Side-chain swaps in a minibinder for an HD domain protein

An arginine on one of the target's helices sits against the opening loop of the starting binder, meeting both its backbone and its side chains. The target is an HD domain-containing protein from Bacillota, possibly a single domain of it, and the binder is a 63-residue miniprotein. Every structure and every change in binding described here is computed, and none is confirmed by measurement.

Target sequence: MDCLQKIWEHPLYQEHYRKLQKLERERELCCHTLEHFLDVARLTYIYALEEGLSVSRKVIYAAGLLHDIGKDLQYTDGIPHEESSAQIAARILPDCEVSREEQEIIVDLILTHRKKKKACKARLNELFYKADKGSRNCLICPASSQCSWSDEKKNLKIHY

Starting binder: SLYADLTRAQARILYRANFRSFAREYGEDPASASPEQIERFRRRMRRRDPELARELERVLGLQ

The predicted pose of the binder on its target:
Amino acid sequence: MDCLQKIWEHPLYQEHYRKLQKLERERELCCHTLEHFLDVARLTYIYALEEGLSVSRKVIYAAGLLHDIGKDLQYTDGIPHEESSAQIAARILPDCEVSREEQEIIVDLILTHRKKKKACKARLNELFYKADKGSRNCLICPASSQCSWSDEKKNLKIHY
Amino acid sequence: SLYADLTRAQARILYRANFRSFAREYGEDPASASPEQIERFRRRMRRRDPELARELERVLGLQ
């Protein structure tokens, strides 16, 4: 996938990814790795297929790769990570052979991935939000005691 | 700042993505925008995130 590989290899992506890994390891936090980003994408795509939605796999995976990339700026500067991730994505996506309309959809998914109410009216955005919350394996997370999520928010029961 | 040095292309993507979210709140098609929808959107953006609104309007040449 030349688009997804271009996102991963983009210098700005790599800069934020490295900073994010370092910060989360140093602070013993729940790590947001490439594996997590791809899990969110895979779950979103599975949910979309189960509902028979006509969806772009490229858009879903690009959103997955990018949706938490700005979390380093949340740790250092207090910027909500959906906002910092959206702006980093807007700087990366023009370099990745992604159409303007696709870039708008991807950035919209990122901007809304933390919102559970009216901003999630589009079904794909609802599924992306659901997949982001459901992708975390809280049962074996070594950072569970330090996690800001309540027990109700954590994934403490196995589910689809 | 996070908004500094946006190119016109980057600002357009952020502006359009925010408009898509706004259009959904009104049950409207984000691909079709009347002048009235755009003016409502600009007012909502200025209220919710005045720094972002100011920067996007500046870079895109909007009043």

That arginine is the target's Arg91. From there, the binder's first helix runs over Ala90 and Val107 toward the acidic Glu104 and Asp108. Swaps are always in the binder, and residues numbered above 63 are always the target's. Each round is compared with the baseline, the best design so far.

Round 1 combines D5Y and A17I, and predicted affinity falls sharply. Asp5 only grazes Arg91, while Ala17 lies against Val107 and Asp108, where a branched isoleucine may not fit. The variant has no reliable bound model, so its new contacts are unknown. The starting design stays the baseline.

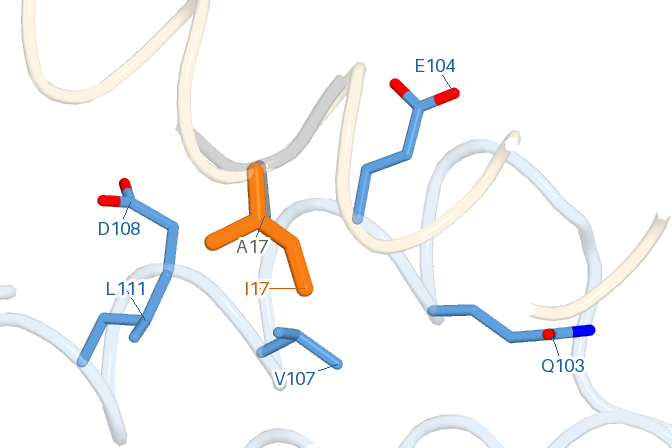
A17I overlaid on the baseline pose near target Val107 and Asp108, with the old side chain gray, the new one orange and target residues blue. These views use one predicted model apiece and draw its polar contacts as dashes; the text goes by what most predictions agree on, which may be fewer bonds.

Round 2 tries D5E with L6Y and ranks far worse. Glutamate keeps the charge at position 5, while tyrosine replaces a leucine resting on Arg91. Aromatic rings often pair well with arginine, but this variant cannot be placed with confidence, and the old contacts do not explain why.

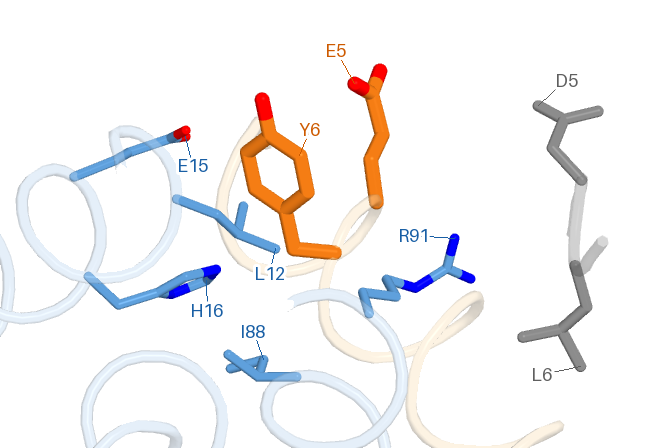
L6Y and D5E overlaid on the baseline pose near target Ile88 and Arg91.

In round 3, D5E and S21F give a much poorer predicted binder. Ser21 sits at the edge of Asp108 and Thr112. A phenyl ring could crowd that polar spot, although no dependable pose emerges to show it.

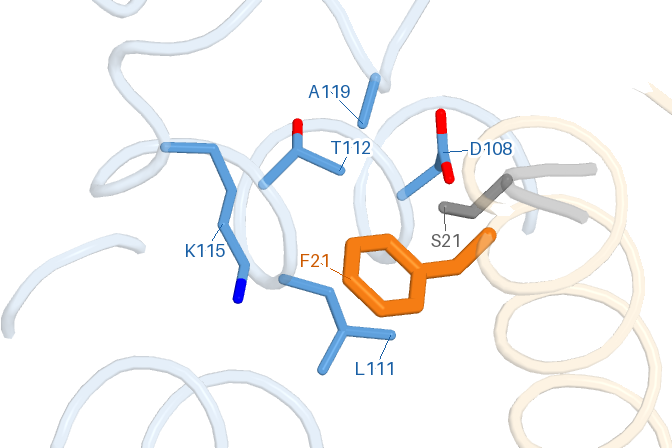
S21F beside target Asp108, Leu111 and Thr112.

Round 4 introduces Q10K and R16K, which are computed to be strongly unfavorable. Gln10 lies against Ala90 and Arg91, so lysine would bring positive charge beside an arginine. Arg16 forms a salt bridge with Glu104, and lysine keeps the charge but loses the forked hydrogen-bonding group. With the binding mode unresolved, either could matter.

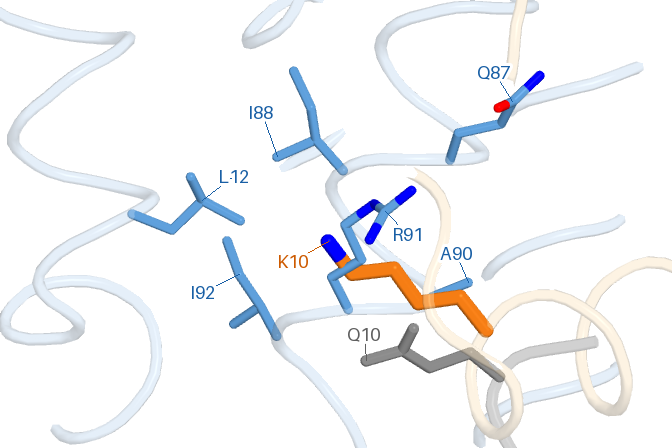
Q10K overlaid on the baseline pose near target Ala90 and Arg91.

Round 5 brings D5Y, L6D and Q10L, and the design ranks far worse. Aspartate might attract Arg91, but gives up Leu6's nonpolar contact with it, while leucine removes the amide of Gln10. No credible complex is obtained to separate these effects.

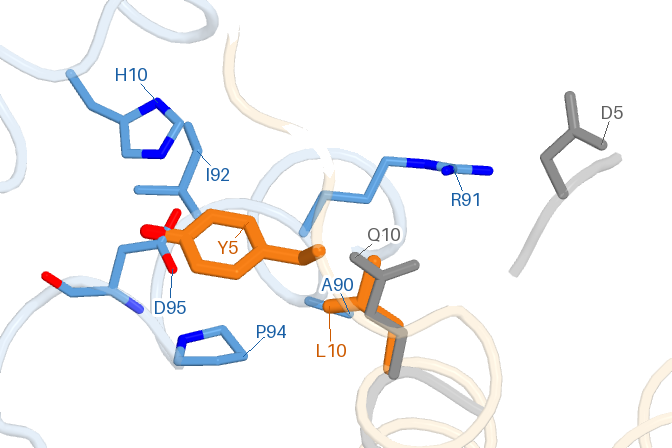
Q10L and D5Y overlaid on the baseline pose near target Ala90, Arg91 and Pro94.

With R12Y and I13K in round 6, predicted affinity drops steeply. Tyrosine should relieve the like-charge pairing of Arg12 with Arg100. However, Ile13 nestles among Arg100, Gln103 and Val107, where lysine would plausibly spoil the packing and add repulsion of its own. The pose is uncertain.

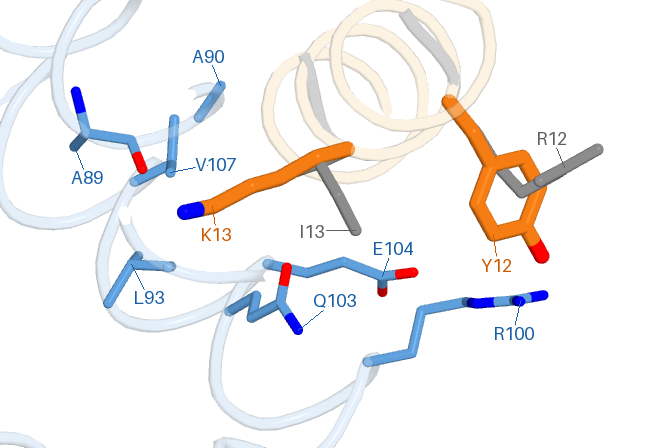
I13K and R12Y overlaid on the baseline pose near target Arg100, Gln103 and Val107.

Round 7 pairs Y3D with A17L, giving a far poorer predicted binder. Tyr3 loses the ring that leans on Gln87, and position 17 again grows next to Val107. The model is unreliable, but the echo of round 1 suggests limited room there.

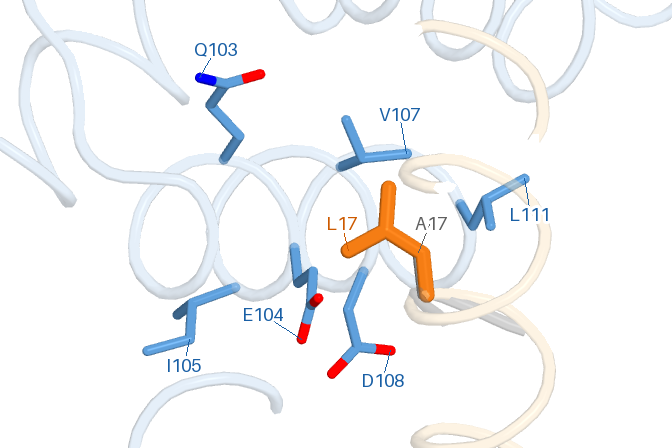
A17L overlaid on the baseline pose near target Val107 and Asp108.

L2M and L6R, in round 8, are computed to be highly unfavorable. Leu2 touches Ile79, Ser84 and Gln87, and methionine is a mild substitute. Arginine at position 6 could repel Arg91, though the variant settles into no trustworthy arrangement.

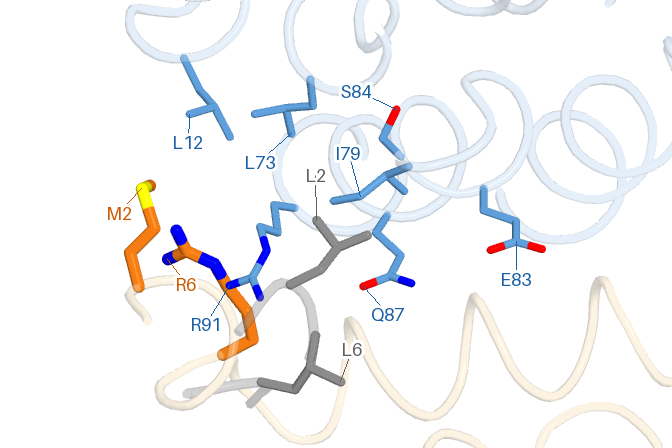
L2M and L6R overlaid on the baseline pose near target Ile79, Gln87 and Arg91.

Round 9 makes L6W and I13V, and the design ranks far better. Trp6 keeps the contact with Arg91 and also reaches Gln87, its broad ring suiting the flat ends of both side chains. The smaller Val13 retains Gln103 and trades Arg100 and Val107 for Ala90. Elsewhere, Gln10 gains a hydrogen bond to the Arg91 backbone, Leu14 reaches Ala86, and Leu52 meets Gln87 as Tyr3 draws away from it. The helix seems to seat more snugly, but neither swap can be credited alone. Both enter the baseline.

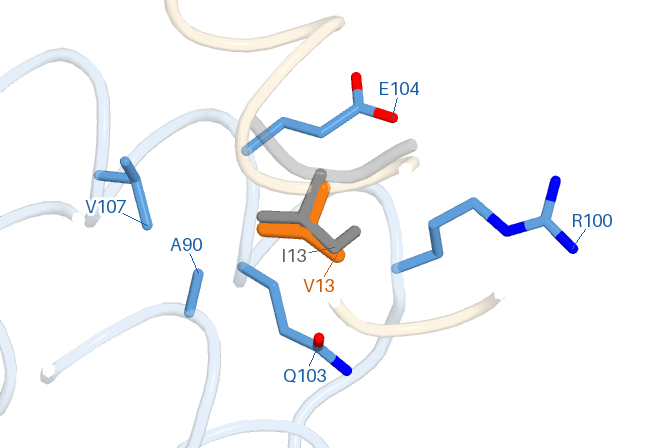
I13V among target Ala90, Arg100, Gln103 and Val107.

In round 10, N18S and R24Q yield a better predicted binder. Ser18 keeps only a trace of Asn18's contact with Leu111. Gln24 replaces a salt bridge to Asp108 with a hydrogen bond and lets go of Lys121 and Ala122. Ala9 now touches Pro94, Arg20 meets Asp108 as Ala17 leaves it, and Leu52 slips back from Gln87. The binder's Asp49 also moves away from the like-charged Glu83, which may help, though the contacts offer no clear explanation. Both swaps are carried forward.

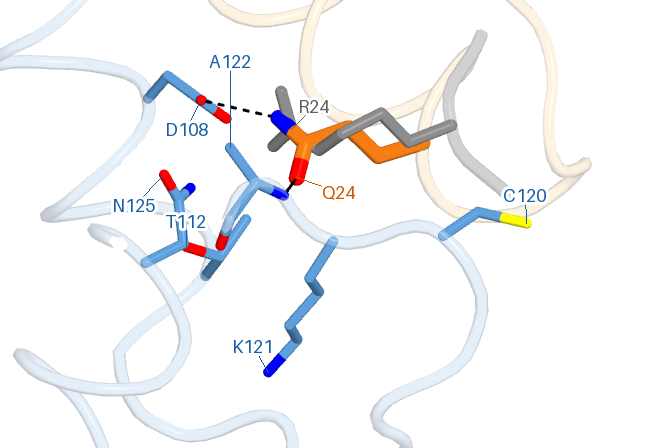
R24Q near target Asp108, Lys121 and Ala122.

Round 11 tests A17I with R20S, and predicted affinity falls a long way. Ala17 now sits against Glu104 and Val107, so crowding is again a possibility, while serine removes Arg20's long, positive side chain from Asp108. The prediction yields no firm pose.

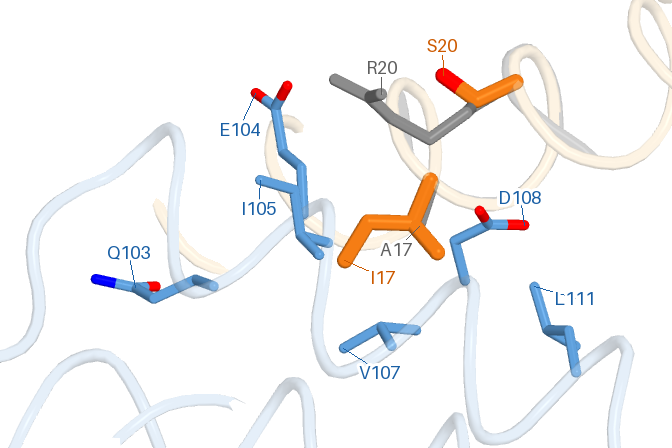
A17I and R20S overlaid on the baseline pose near target Glu104, Val107 and Asp108.

Y3L, A9K and L14M make up round 12, which ranks far worse. Tyr3 is by now peripheral. Ala9 touches Pro94, and lysine there could be repelled by nearby Arg100. Methionine may fit Ala86 and Gln87 less neatly than Leu14 does. The placement is too doubtful to decide among them.

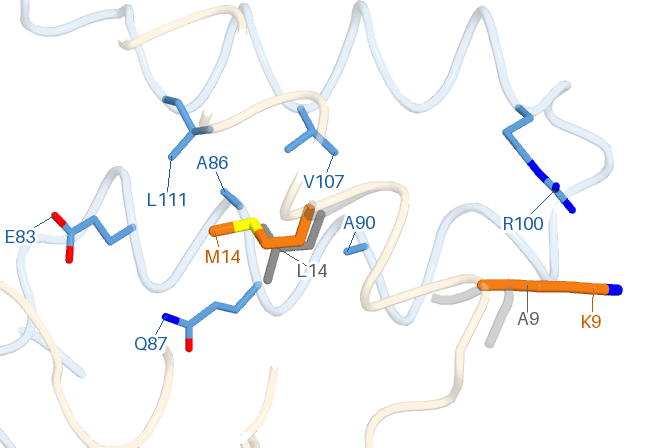
L14M and A9K near target Ala86, Gln87 and Arg100.

Round 13 applies L14Q and R16N, a pair computed to be very unfavorable. Glutamine puts a polar group where Leu14 covers Ala86, and asparagine cannot keep Arg16's salt bridge to Glu104. Either loss could explain the lack of a convincing complex.

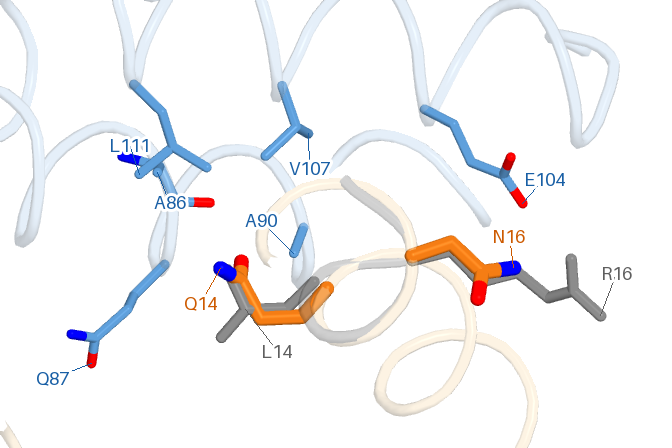
L14Q and R16N overlaid on the baseline pose near target Ala86, Gln87 and Glu104.

In round 14, D5R and L14A produce a much poorer predicted binder. Arginine reverses the charge at the fringe of Arg91, and alanine probably leaves a gap over Ala86 and Gln87. The bound geometry remains undetermined.

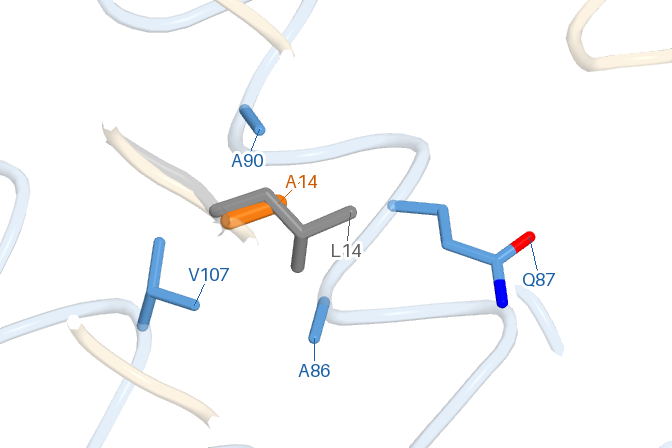
L14A facing target Ala86, Gln87, Ala90 and Val107.

Round 15 combines Y3H, R20E and L52I, and predicted affinity plunges. Tyr3 and Leu52 only brush the target, whereas Arg20 lies against Asp108. An acid facing an acid is the likeliest problem, though no reliable structure confirms it.

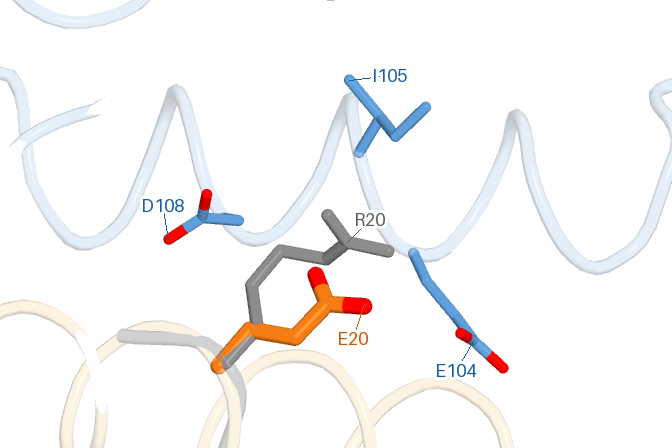
R20E overlaid on the baseline pose near target Glu104 and Asp108.

With L14A and S21N, round 16 ranks far worse. Leu14's packing is stripped away again, and asparagine may disturb the hydrogen bond that Ser21 makes to Asp108 in this baseline. The variant has no well-defined position on the target.

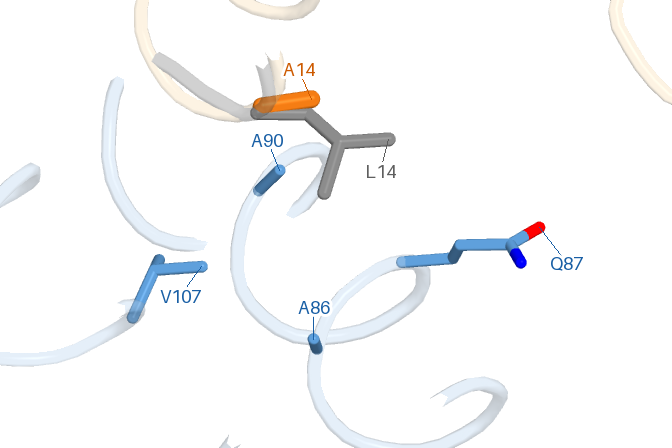
L14A overlaid on the baseline pose near target Ala86, Gln87 and Ala90.

Round 17 introduces A9Q, R20E and G27K, together computed to be strongly unfavorable. Glutamine enlarges the residue beside Pro94, and lysine replaces a flexible loop glycine that skims Cys120. The pose is again uncertain, and the charge reversal beside Asp108, shared with round 15, is a plausible cause.

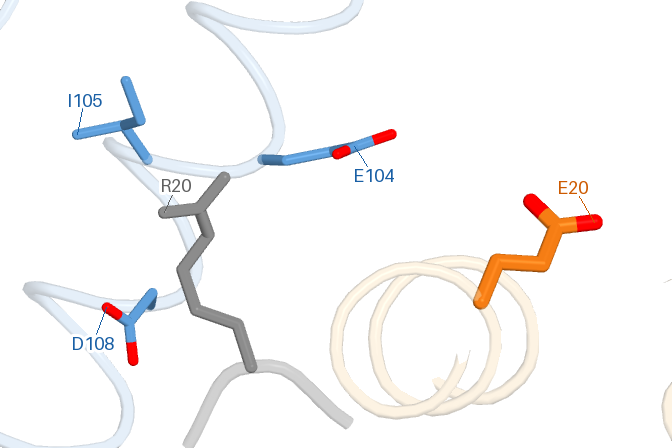
R20E overlaid on the baseline pose near target Glu104, Ile105 and Asp108.

In round 18, S18D and S21N send predicted affinity far down. Aspartate brings a charge close to the nonpolar Leu111 and the acidic Asp108, while Ser21's hydrogen bond is again at risk. No usable model shows which matters more.

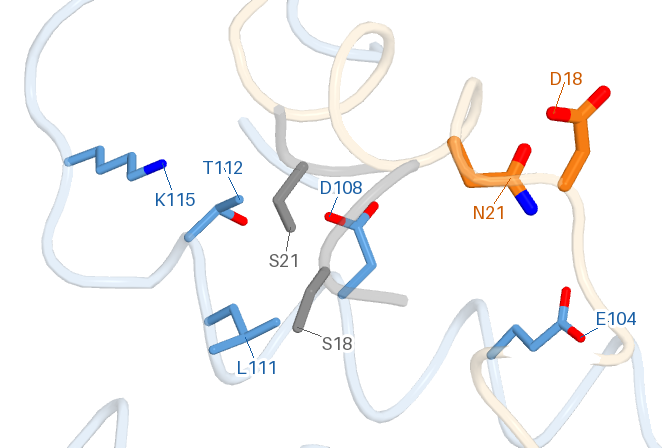
S21N and S18D overlaid on the baseline pose near target Asp108, Leu111 and Thr112.

Round 19 makes A4G, A9D and Q24R, and the design ranks better. Gly4 preserves the backbone hydrogen bond to Arg91, which needs no side chain. Asp9 stays against Pro94 and adds a salt bridge with Arg100. Arg24 returns, restoring its salt bridge to Asp108 and its contacts with Lys121 and Ala122. These charge pairs may outweigh the new proximity of the binder's Arg44 and Arg48 to Lys118, but no swap is isolated. All three are kept.

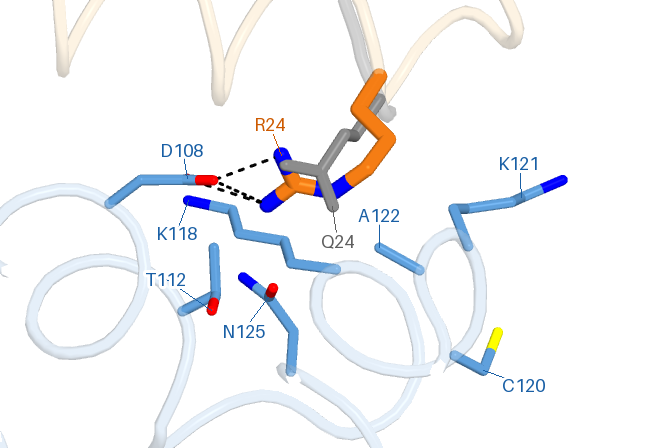
Q24R near target Asp108, Lys121 and Ala122.

The round 19 design is the best overall. It carries A4G, L6W, A9D, I13V and N18S, ranks far better than the start, and has a confidently predicted interface.

Final binder: SLYGDWTRDQARVLYRASFRSFAREYGEDPASASPEQIERFRRRMRRRDPELARELERVLGLQ

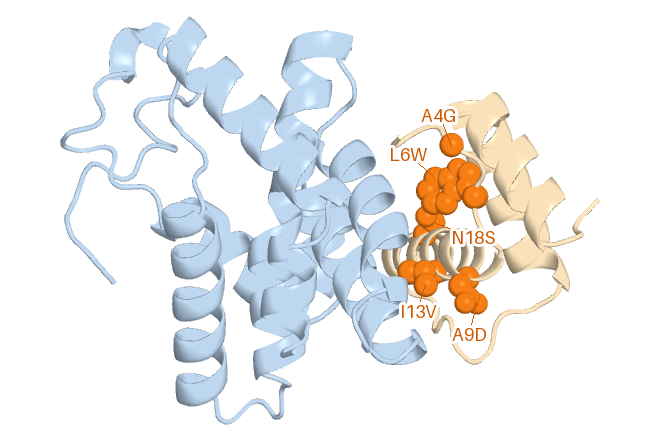
The whole final complex, with the target pale blue, the binder pale orange and side chains that differ from the start as orange spheres.

The predictions favor a binder that wraps Arg91, with backbone hydrogen bonds from positions 2 and 4, tryptophan at 6, and glutamine at 10 bonding to the target's backbone. Nonpolar side chains of the right size carry the middle: valine at 13 and leucine at 14 over Ala90 and its neighbors, and a small alanine at 17 against Val107. Leu2 adds contact with Leu73 and Ile88.

Around that core, the favored design matches charges, with Asp9 at Arg100, Arg16 at Glu104, Arg20 and Arg24 at Asp108, and Arg48 at Glu83. Position 24 appears flexible, since glutamine and arginine each feature in an improved design, while position 21 remains a small serine.

The predictions argue against enlarging position 17 or 21, replacing Leu14 or Arg16, putting an acid at 20, or adding positive charge near Arg91 and Arg100. Because every round changes several residues together, these are inferences from patterns, firmest where they recur, as at positions 14, 17 and 20.